# Shaping a nanobody interface on a LarC family protein

The target is a LarC family nickel insertion protein from Bacillales.

Target sequence: MNQNEVISILECQMDDMTGEALGFAMEKLLEAGALDVYHTPIYMKKSRPGVLLTTLAPKKLESTLTNILLEETTTLGVRASASTRTILERKIVTVDTPYGPIRTKQAIKDGRIIRALPEYEDVKRVAREHNLPFQKVYRAVLDTKHE

Starting nanobody, numbered sequentially along the chain: QVQLVESGGGLVQAGGSLRLSCAASGRTFDIPAMGWFRQAPGKEREIVGAIFWLAGITYYADSVRGRVTISRDYAQNTVYLQMNSLKPEDTAVYYCAATDLYYVEFEEFEPAAYYWGQGTQVTVSS

Predicted complex (target, then binder):
Amino acid sequence: MNQNEVISILECQMDDMTGEALGFAMEKLLEAGALDVYHTPIYMKKSRPGVLLTTLAPKKLESTLTNILLEETTTLGVRASASTRTILERKIVTVDTPYGPIRTKQAIKDGRIIRALPEYEDVKRVAREHNLPFQKVYRAVLDTKHE
Amino acid sequence: QVQLVESGGGLVQAGGSLRLSCAASGRTFDIPAMGWFRQAPGKEREIVGAIFWLAGITYYADSVRGRVTISRDYAQNTVYLQMNSLKPEDTAVYYCAATDLYYVEFEEFEPAAYYWGQGTQVTVSS
Repeated sequence: MNQNEVISILECQMDDMTGEALGFAMEKLLEAGALDVYHTPIYMKKSRPGVLLTTLAPKKLESTLTNILLEETTTLGVRASASTRTILERKIVTVDTPYGPIRTKQAIKDGRIIRALPEYEDVKRVAREHNLPFQKVYRAVLDTKHE
Repeated sequence: QVQLVESGGGLVQAGGSLRLSCAASGRTFDIPAMGWFRQAPGKEREIVGAIFWLAGITYYADSVRGRVTISRDYAQNTVYLQMNSLKPEDTAVYYCAATDLYYVEFEEFEPAAYYWGQGTQVTVSS
């Protein structure tokens, strides 16, 4: 039972940003430690199409991510709210496969690993290097014993 | 794809300062975070701090908070570790590391790190 527990939800809406500028802002937020960033199509006043940009933030990063939103979007303000969440404990381990090591994210509940999924970037890299289908490399991780 | 080269290590007297550099080359556009680690003789490697490339946001281990500063030169793809008020217990090999994974918390950076430099020795004399 993990309580990561209070997160900040940061919201702003715009009808005057290009997709490229919005994409840059989203990348910057993710690289700065946002838990997730997404946008939702909305209709704003006068039925103008726009986007609602939502950033899920660790509480300790609320100010930092708010400043990024203010600098990188056309918004004049950012709404902040708090939310709780229930999350599984997680652990990154390296699994040795016949095709090389692959970082793998384990989900843990009540002290037990309930699933282990390989990192996409590692599977992609290994699959390309060995000229193998993505699923073949992915399955090699799943077939490896976990201790 | 990404190579990391540390420099700036050496011998310094207690109370002194030292700046380490880590030059990154290759496909650095895919590197959301870089950081510094150290390993003292006979001890486990520990994180010193990390920086996110795009936003320039830094995080530090409690053991060094207030005495170190991580900064970057984005144009030269170089990350710096400025260490002040050095103590003999800061003696260690210092490593630069980088991850190509997003959504990594500071506490998860070490297992997420994929690219590692060769290390540079820092020795603080008493």

All structures here are computed rather than measured, so every effect on binding is a prediction.

## CDR2 and the middle of CDR3

The first trial makes the edits W53Y, L54K and Y103R. Computed binding goes up sharply, and the variant becomes the running best. The starting design has no reliable placement on the target, but now the binder's Tyr53 rests on the target's Ala32 and Gly33, and its Lys54 forms a salt bridge with target Glu31. Binder Arg103 lies against target Leu35 and makes a backbone hydrogen bond to target Arg90. The added positive charge may suit this partly acidic surface, though no single edit can be credited.

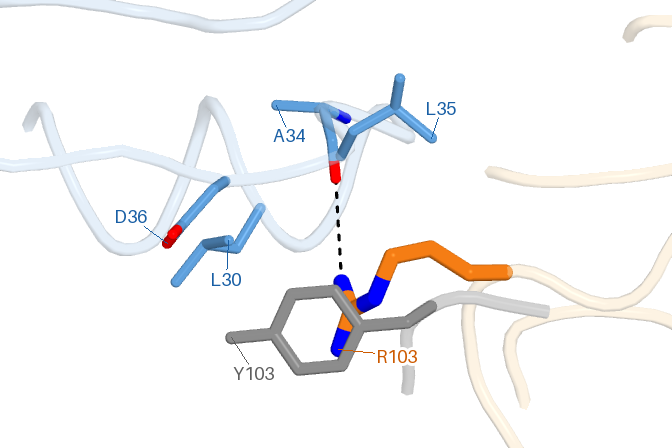
Y103R is shown near target Leu30, Leu35 and Asp36, with the old side chain gray, the new one orange and target residues blue. In every panel, a dashed line is a polar contact in that particular model; the description keeps to bonds found in a majority of the models.

Next come Y102A, R103Y and P111N, which are predicted to impair binding and are not kept. In the running best, Tyr102 grazes target Leu30 and Glu31, Arg103 meets target Leu35, and Pro111 sits against target Ile92. With all three replaced, the binder finds no settled position, and the cause cannot be narrowed further.

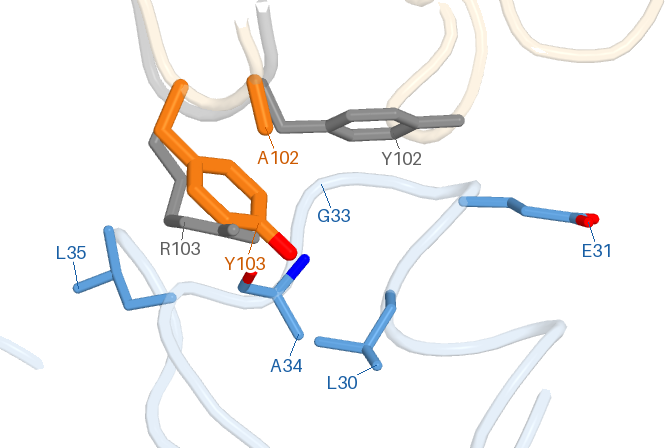
R103Y and Y102A are laid onto the earlier pose beside target Leu30, Glu31 and Leu35.

With Y102L, R103K and E105N, computed binding goes down and the running best stands. The binder's Leu102 and Asn105 lose their predecessors' light contacts, and its Lys103 only brushes target Leu30, Leu35 and Asp36. A new contact between binder Ala55 and target Ala32 does not make up the difference. Lysine preserves the charge but may pack less well here than arginine, with its broad, flat tip.

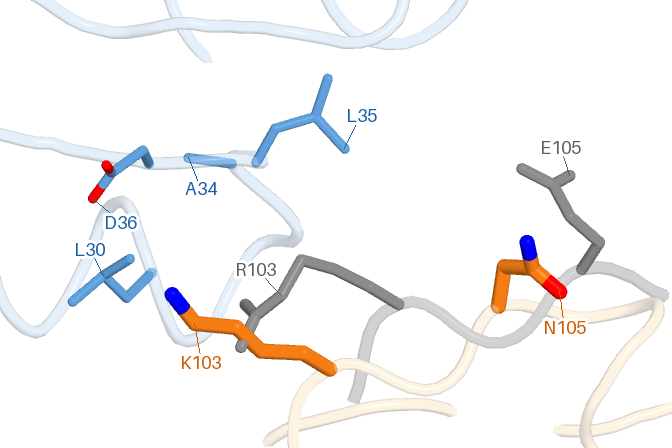
R103K and E105N are shown with target Leu30, Leu35 and Asp36.

## CDR3 along the target's strands

The combination of P32K, E108D and A112L is predicted to improve binding and is carried forward. Binder Leu112 keeps alanine's backbone hydrogen bond to the target's own Arg103 and adds packing against that residue and target Ile92. Binder Asp108 retains the salt bridge to target Arg90 and also meets Ile92, while binder position 32 makes no lasting contact before or after.

Better coverage of the nonpolar Ile92 is a plausible reason, but the whole pose also shifts. Binder Phe52 settles onto target Ala32, Gly33 and Leu61, taking over contacts from the binder's Tyr53 and Ile57.

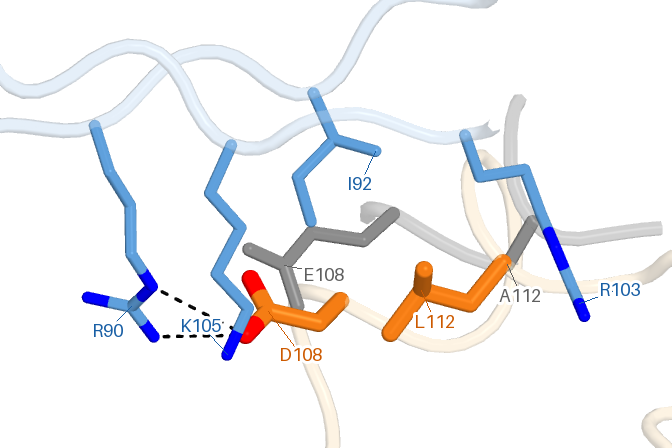
E108D and A112L are shown with target Arg90, Ile92, Arg103 and Lys105.

R103L, made alone, is predicted to be very harmful and is dropped. In the shifted pose, binder Arg103 lies along target Leu30 and Leu35 and forms a salt bridge with target Asp36. Leucine offers a nonpolar surface but cannot pair with a carboxylate, and the variant has no dependable pose. The site appears to favor a long side chain that supplies both packing and positive charge.

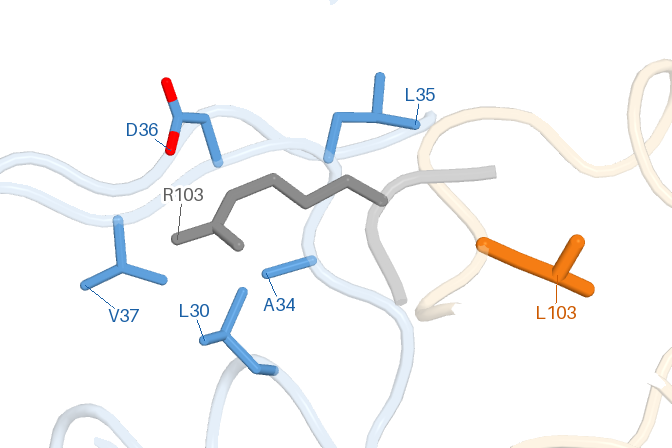
R103L is laid onto the earlier pose beside target Leu30, Leu35 and Asp36.

Under L101F, Y102R and Y114F, computed binding goes down steeply, leaving the running best unchanged. Before the edits, binder Leu101 nestles against target Arg103, Glu119 and Glu121, and binder Tyr102 against target Leu30 and Glu31. Binder Tyr114 contacts target Arg103 and Arg125, hydrogen bonding to the latter. The variant cannot be placed with confidence, so extra bulk at 101 and a lost ring at 102 are only candidate explanations.

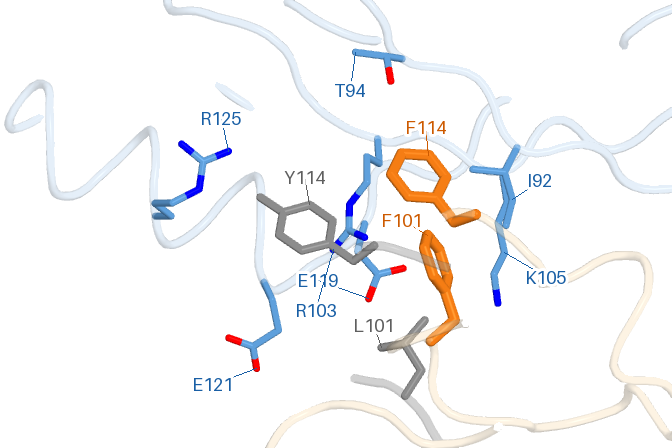
L101F and Y114F are shown with target Arg103, Glu119, Glu121 and Arg125.

The single edit Y114V is predicted to be harmless, though it brings no clear gain and is not adopted. Valine still touches target Arg103 but gives up the packing and hydrogen bond with target Arg125. Elsewhere, binder Tyr60 gains a backbone hydrogen bond to target Lys60. Either the Arg125 contact contributes little or the new bond offsets its loss.

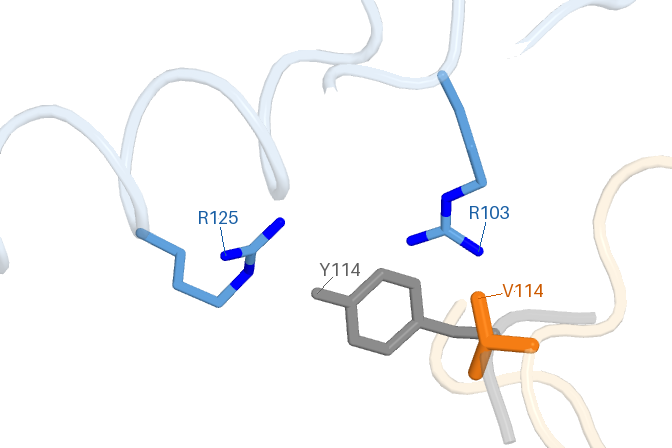
Y114V is shown with target Arg103 and Arg125.

## The patches around target Ala32 and Ile92

Together, F52I, I57Y and D108S are predicted to impair binding severely and are set aside. In the running best, Phe52 covers target Ala32, Gly33 and Leu61, Ile57 meets target Ala32 and Thr64, and Asp108 pairs with target Arg90. No convincing pose remains after the edits. Removing a flat ring, enlarging its neighbor and deleting a charge could each contribute.

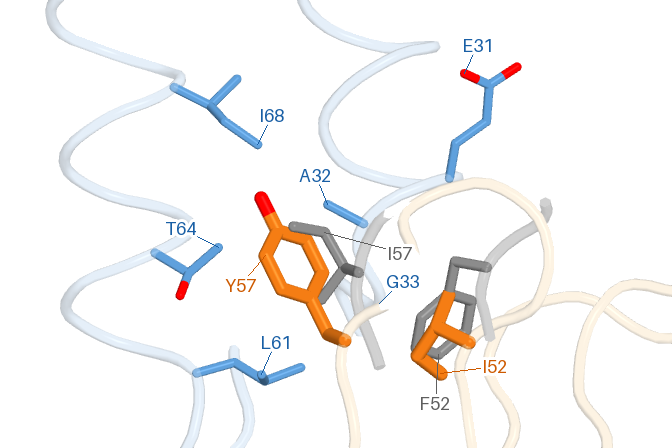
I57Y and F52I are shown with target Ala32, Gly33, Leu61 and Thr64.

With L112E alone, computed binding goes down, so leucine stays. Glutamate still meets target Ile92 and adds a hydrogen bond to target Thr94, but it loses leucine's packing on target Arg103, and the backbone bond to that residue passes to binder Ala113. Other hydrogen bonds appear, while the binder's Tyr102, Arg103 and Asp108 each lose some packing. The new polar contacts seem a poor exchange for a nonpolar fit.

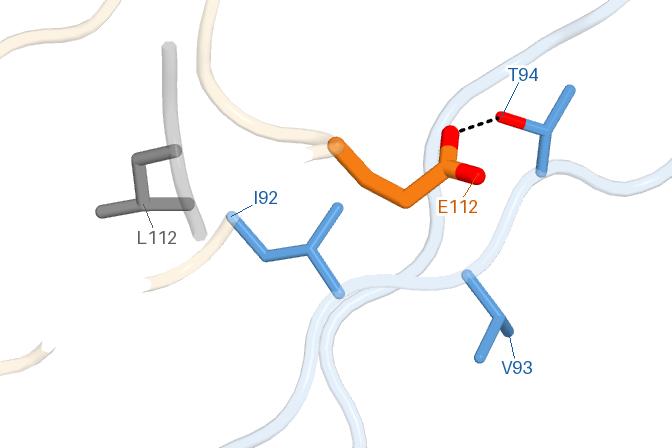
L112E is shown with target Ile92, Val93 and Thr94, with the old binder laid onto the new pose.

The next trial joins F52Y, T99S and Y114E. The set is predicted to be very harmful and is not kept. The model no longer gives a definite placement. Binder Thr99 only skims target Arg103 to begin with, so suspicion falls more on the hydroxyl added near target Ala32 or the charge added at binder position 114, but the contacts do not settle the matter.

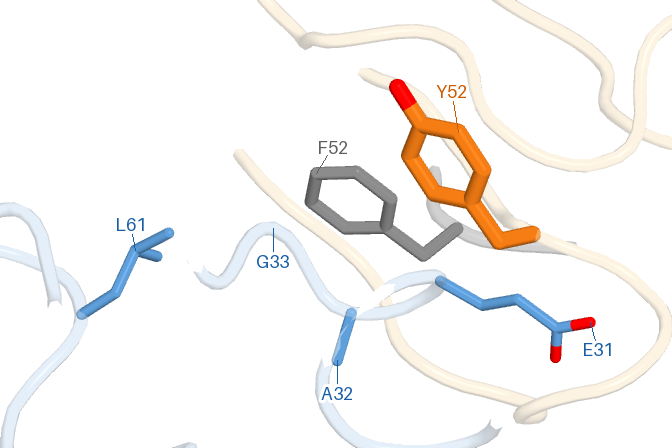
F52Y is shown with target Glu31, Ala32, Gly33 and Leu61.

After F52V, L112F and Y114F, computed binding goes far down and the running best holds. No trustworthy pose emerges. Valine may be too small to span target Ala32, Gly33 and Leu61, and a rigid ring may fit less well than leucine against target Ile92 and Arg103. The edit at binder position 114 seems a less likely cause, since valine is tolerated there.

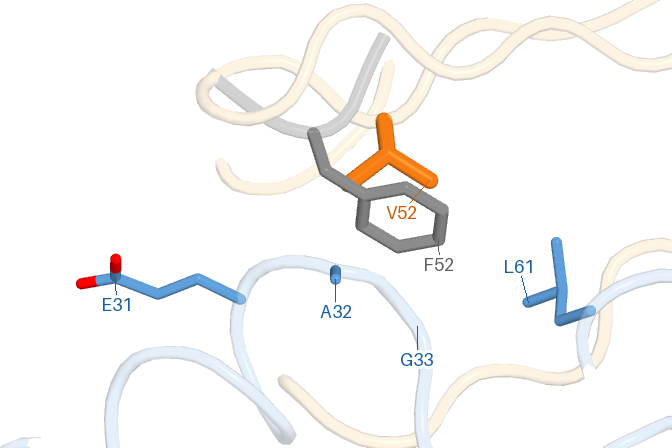
F52V is shown with target Ala32, Gly33 and Leu61.

L101Q, P111T and Y114H are predicted to impair binding and are left behind. Binder Gln101 retains only a faint contact with target Glu119, and binder Thr111 skims target Arg90, Lys91 and Ile92 where proline sat against Ile92. Binder His114 keeps target Arg103 but loses Arg125. The binder's Leu112 gains packing on target Arg90 but loses its backbone hydrogen bond, and its Asp108 leaves Ile92. The more polar side chains at 101 and 111 appear to loosen the loop's fit.

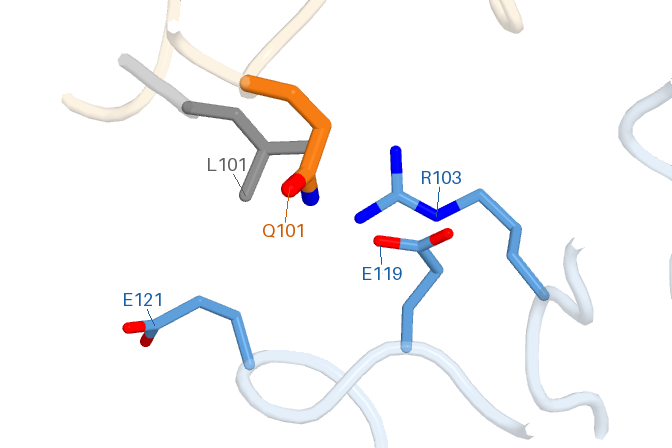
L101Q is shown with target Arg103, Glu119 and Glu121.

Combining T99A, Y102H and L112Y sends computed binding sharply down, and none of these edits is retained. The variant lacks a well-defined pose. Histidine may cover target Leu30 and Glu31 less well than tyrosine does. An aromatic ring at binder position 112 again accompanies a large loss, although the other edits prevent a firm attribution.

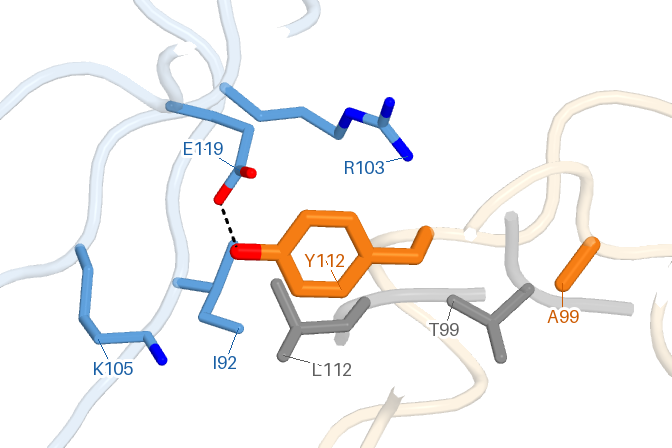
L112Y and T99A are shown with target Ile92, Arg103, Lys105 and Glu119.

A55V, Y102E and R103K are predicted to be highly harmful and are discarded. In the running best, both Ala55 and Tyr102 lie against target Glu31. Valine may crowd that spot, glutamate would bring a like charge toward it, and lysine may not reproduce arginine's fit at target Leu35 and Asp36. With the variant's placement uncertain, these remain inferences.

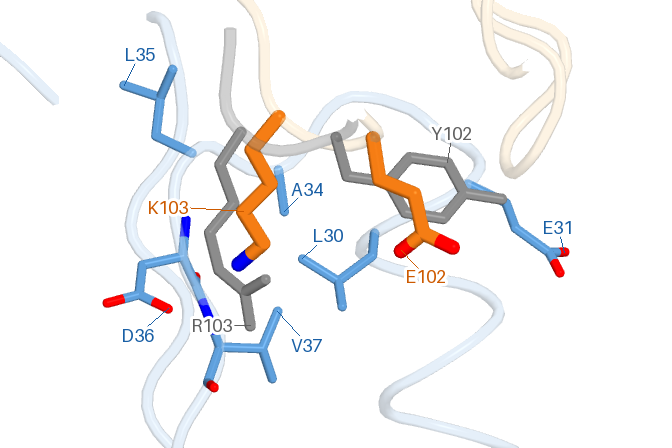
R103K and Y102E are laid onto the earlier pose beside target Leu30, Glu31, Leu35 and Asp36.

## CDR2 and the flanks of CDR3

I57N, on its own, is predicted to be helpful and enters the running best. Asparagine preserves isoleucine's packing on target Ala32 and Thr64 and adds a hydrogen bond to the backbone of Ala32. Binder Tyr60 also gains its backbone bond to target Lys60, but that bond appears with Y114V and L112E as well, without a net benefit. The likelier explanation is therefore the amide, which satisfies a backbone polar group without sacrificing packing.

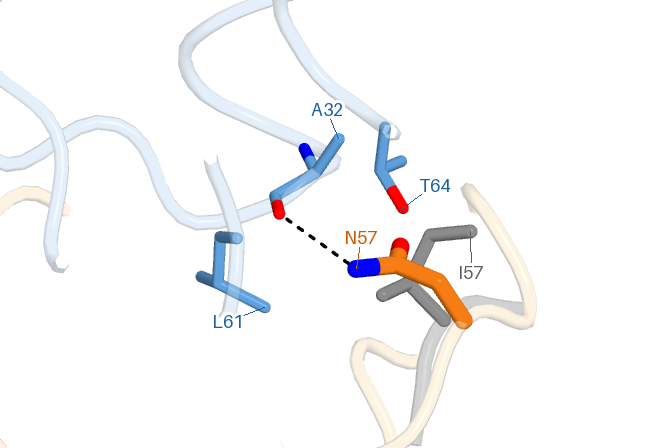
I57N is shown with target Ala32, Leu61 and Thr64.

With F52Y, E105N and L112P, computed binding goes down markedly, and the running best is unchanged. Binder Tyr52 keeps phenylalanine's contacts, so its hydroxyl can evidently be accommodated. Binder Asn105 loses glutamate's salt bridge to target Arg85 and only grazes target Glu5 and Leu35. Binder Pro112, which has no backbone NH, still meets target Ile92 but loses both the packing and the hydrogen bond with target Arg103.

The pose also moves, bringing binder Tyr59 onto target Lys60 and lifting binder Phe106 off target Pro58, Lys60 and Leu61. The losses along CDR3 probably account for much of the decline.

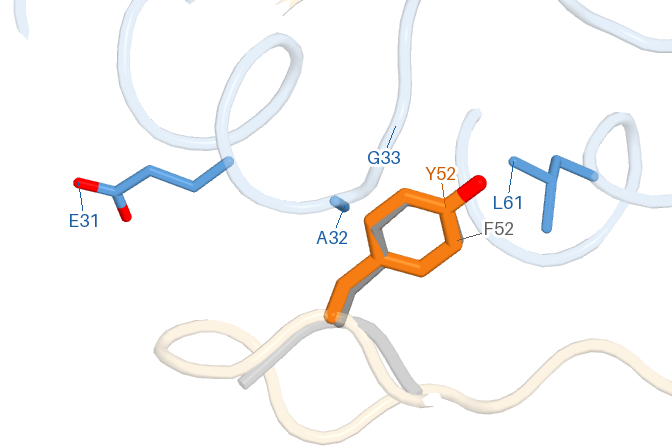
F52Y is shown beside target Glu31, Ala32, Gly33 and Leu61.

N57D, D100I and Y114L are predicted to impair binding greatly and are not adopted. The binder has no reliable pose. Its Asp57 cannot donate a side-chain hydrogen bond to the backbone of target Ala32 as asparagine can. Its Ile100 removes a like charge near target Asp122, but also the salt bridge to target Arg103. Either loss may matter more than the edit at binder position 114, where tyrosine by now contacts only target Arg103.

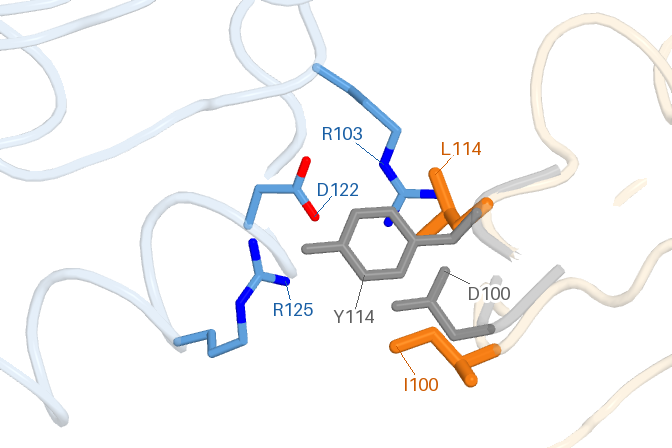
D100I and Y114L are laid onto the earlier pose beside target Arg103, Asp122 and Arg125.

## The interface as a whole

The overall best design carries P32K, W53Y, L54K, I57N, Y103R, E108D and A112L. Its predicted binding is far better than that of the starting design, and its interface is modeled with confidence.

Final sequence: QVQLVESGGGLVQAGGSLRLSCAASGRTFDIKAMGWFRQAPGKEREIVGAIFYKAGNTYYADSVRGRVTISRDYAQNTVYLQMNSLKPEDTAVYYCAATDLYRVEFEDFEPLAYYWGQGTQVTVSS

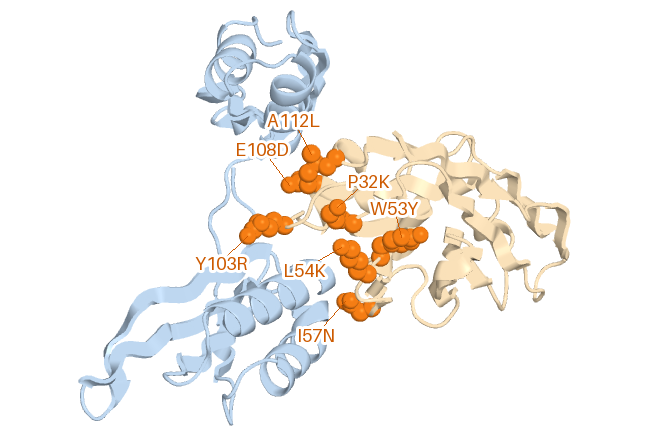
The final complex is shown with the target pale blue, the binder pale orange and the side chains that differ from the start as orange spheres.

The predictions favor a binder that combines close packing with well-placed polar groups, and single edits give the clearest evidence. Binder position 103 favors arginine, which lies along target Leu30 and Leu35 and pairs with Asp36. Position 57 favors a small amide that can hydrogen bond to the backbone of target Ala32. Position 112 favors leucine against target Ile92 and Arg103, whereas position 114 accepts either tyrosine or valine.

Combined edits suggest, less firmly, keeping the binder's aromatic Phe52 and Tyr102 and its nonpolar Leu101 and Pro111. The final model also sets acidic side chains against the target's basic ones: binder Asp100 with target Arg103, binder Glu105 with target Arg85, binder Glu107 with target Arg90, and binder Asp108 with target Arg90 and Lys105. The binder's Phe106 and Asp62 both engage target Lys60, though like Glu107 they are never varied.

The predictions weigh against removing these charge pairs, replacing the rings at binder positions 52 and 102 with small or charged side chains, and putting a charge, an aromatic ring or proline at 112. On this surface, they favor a new hydrogen bond when the packing around it is preserved.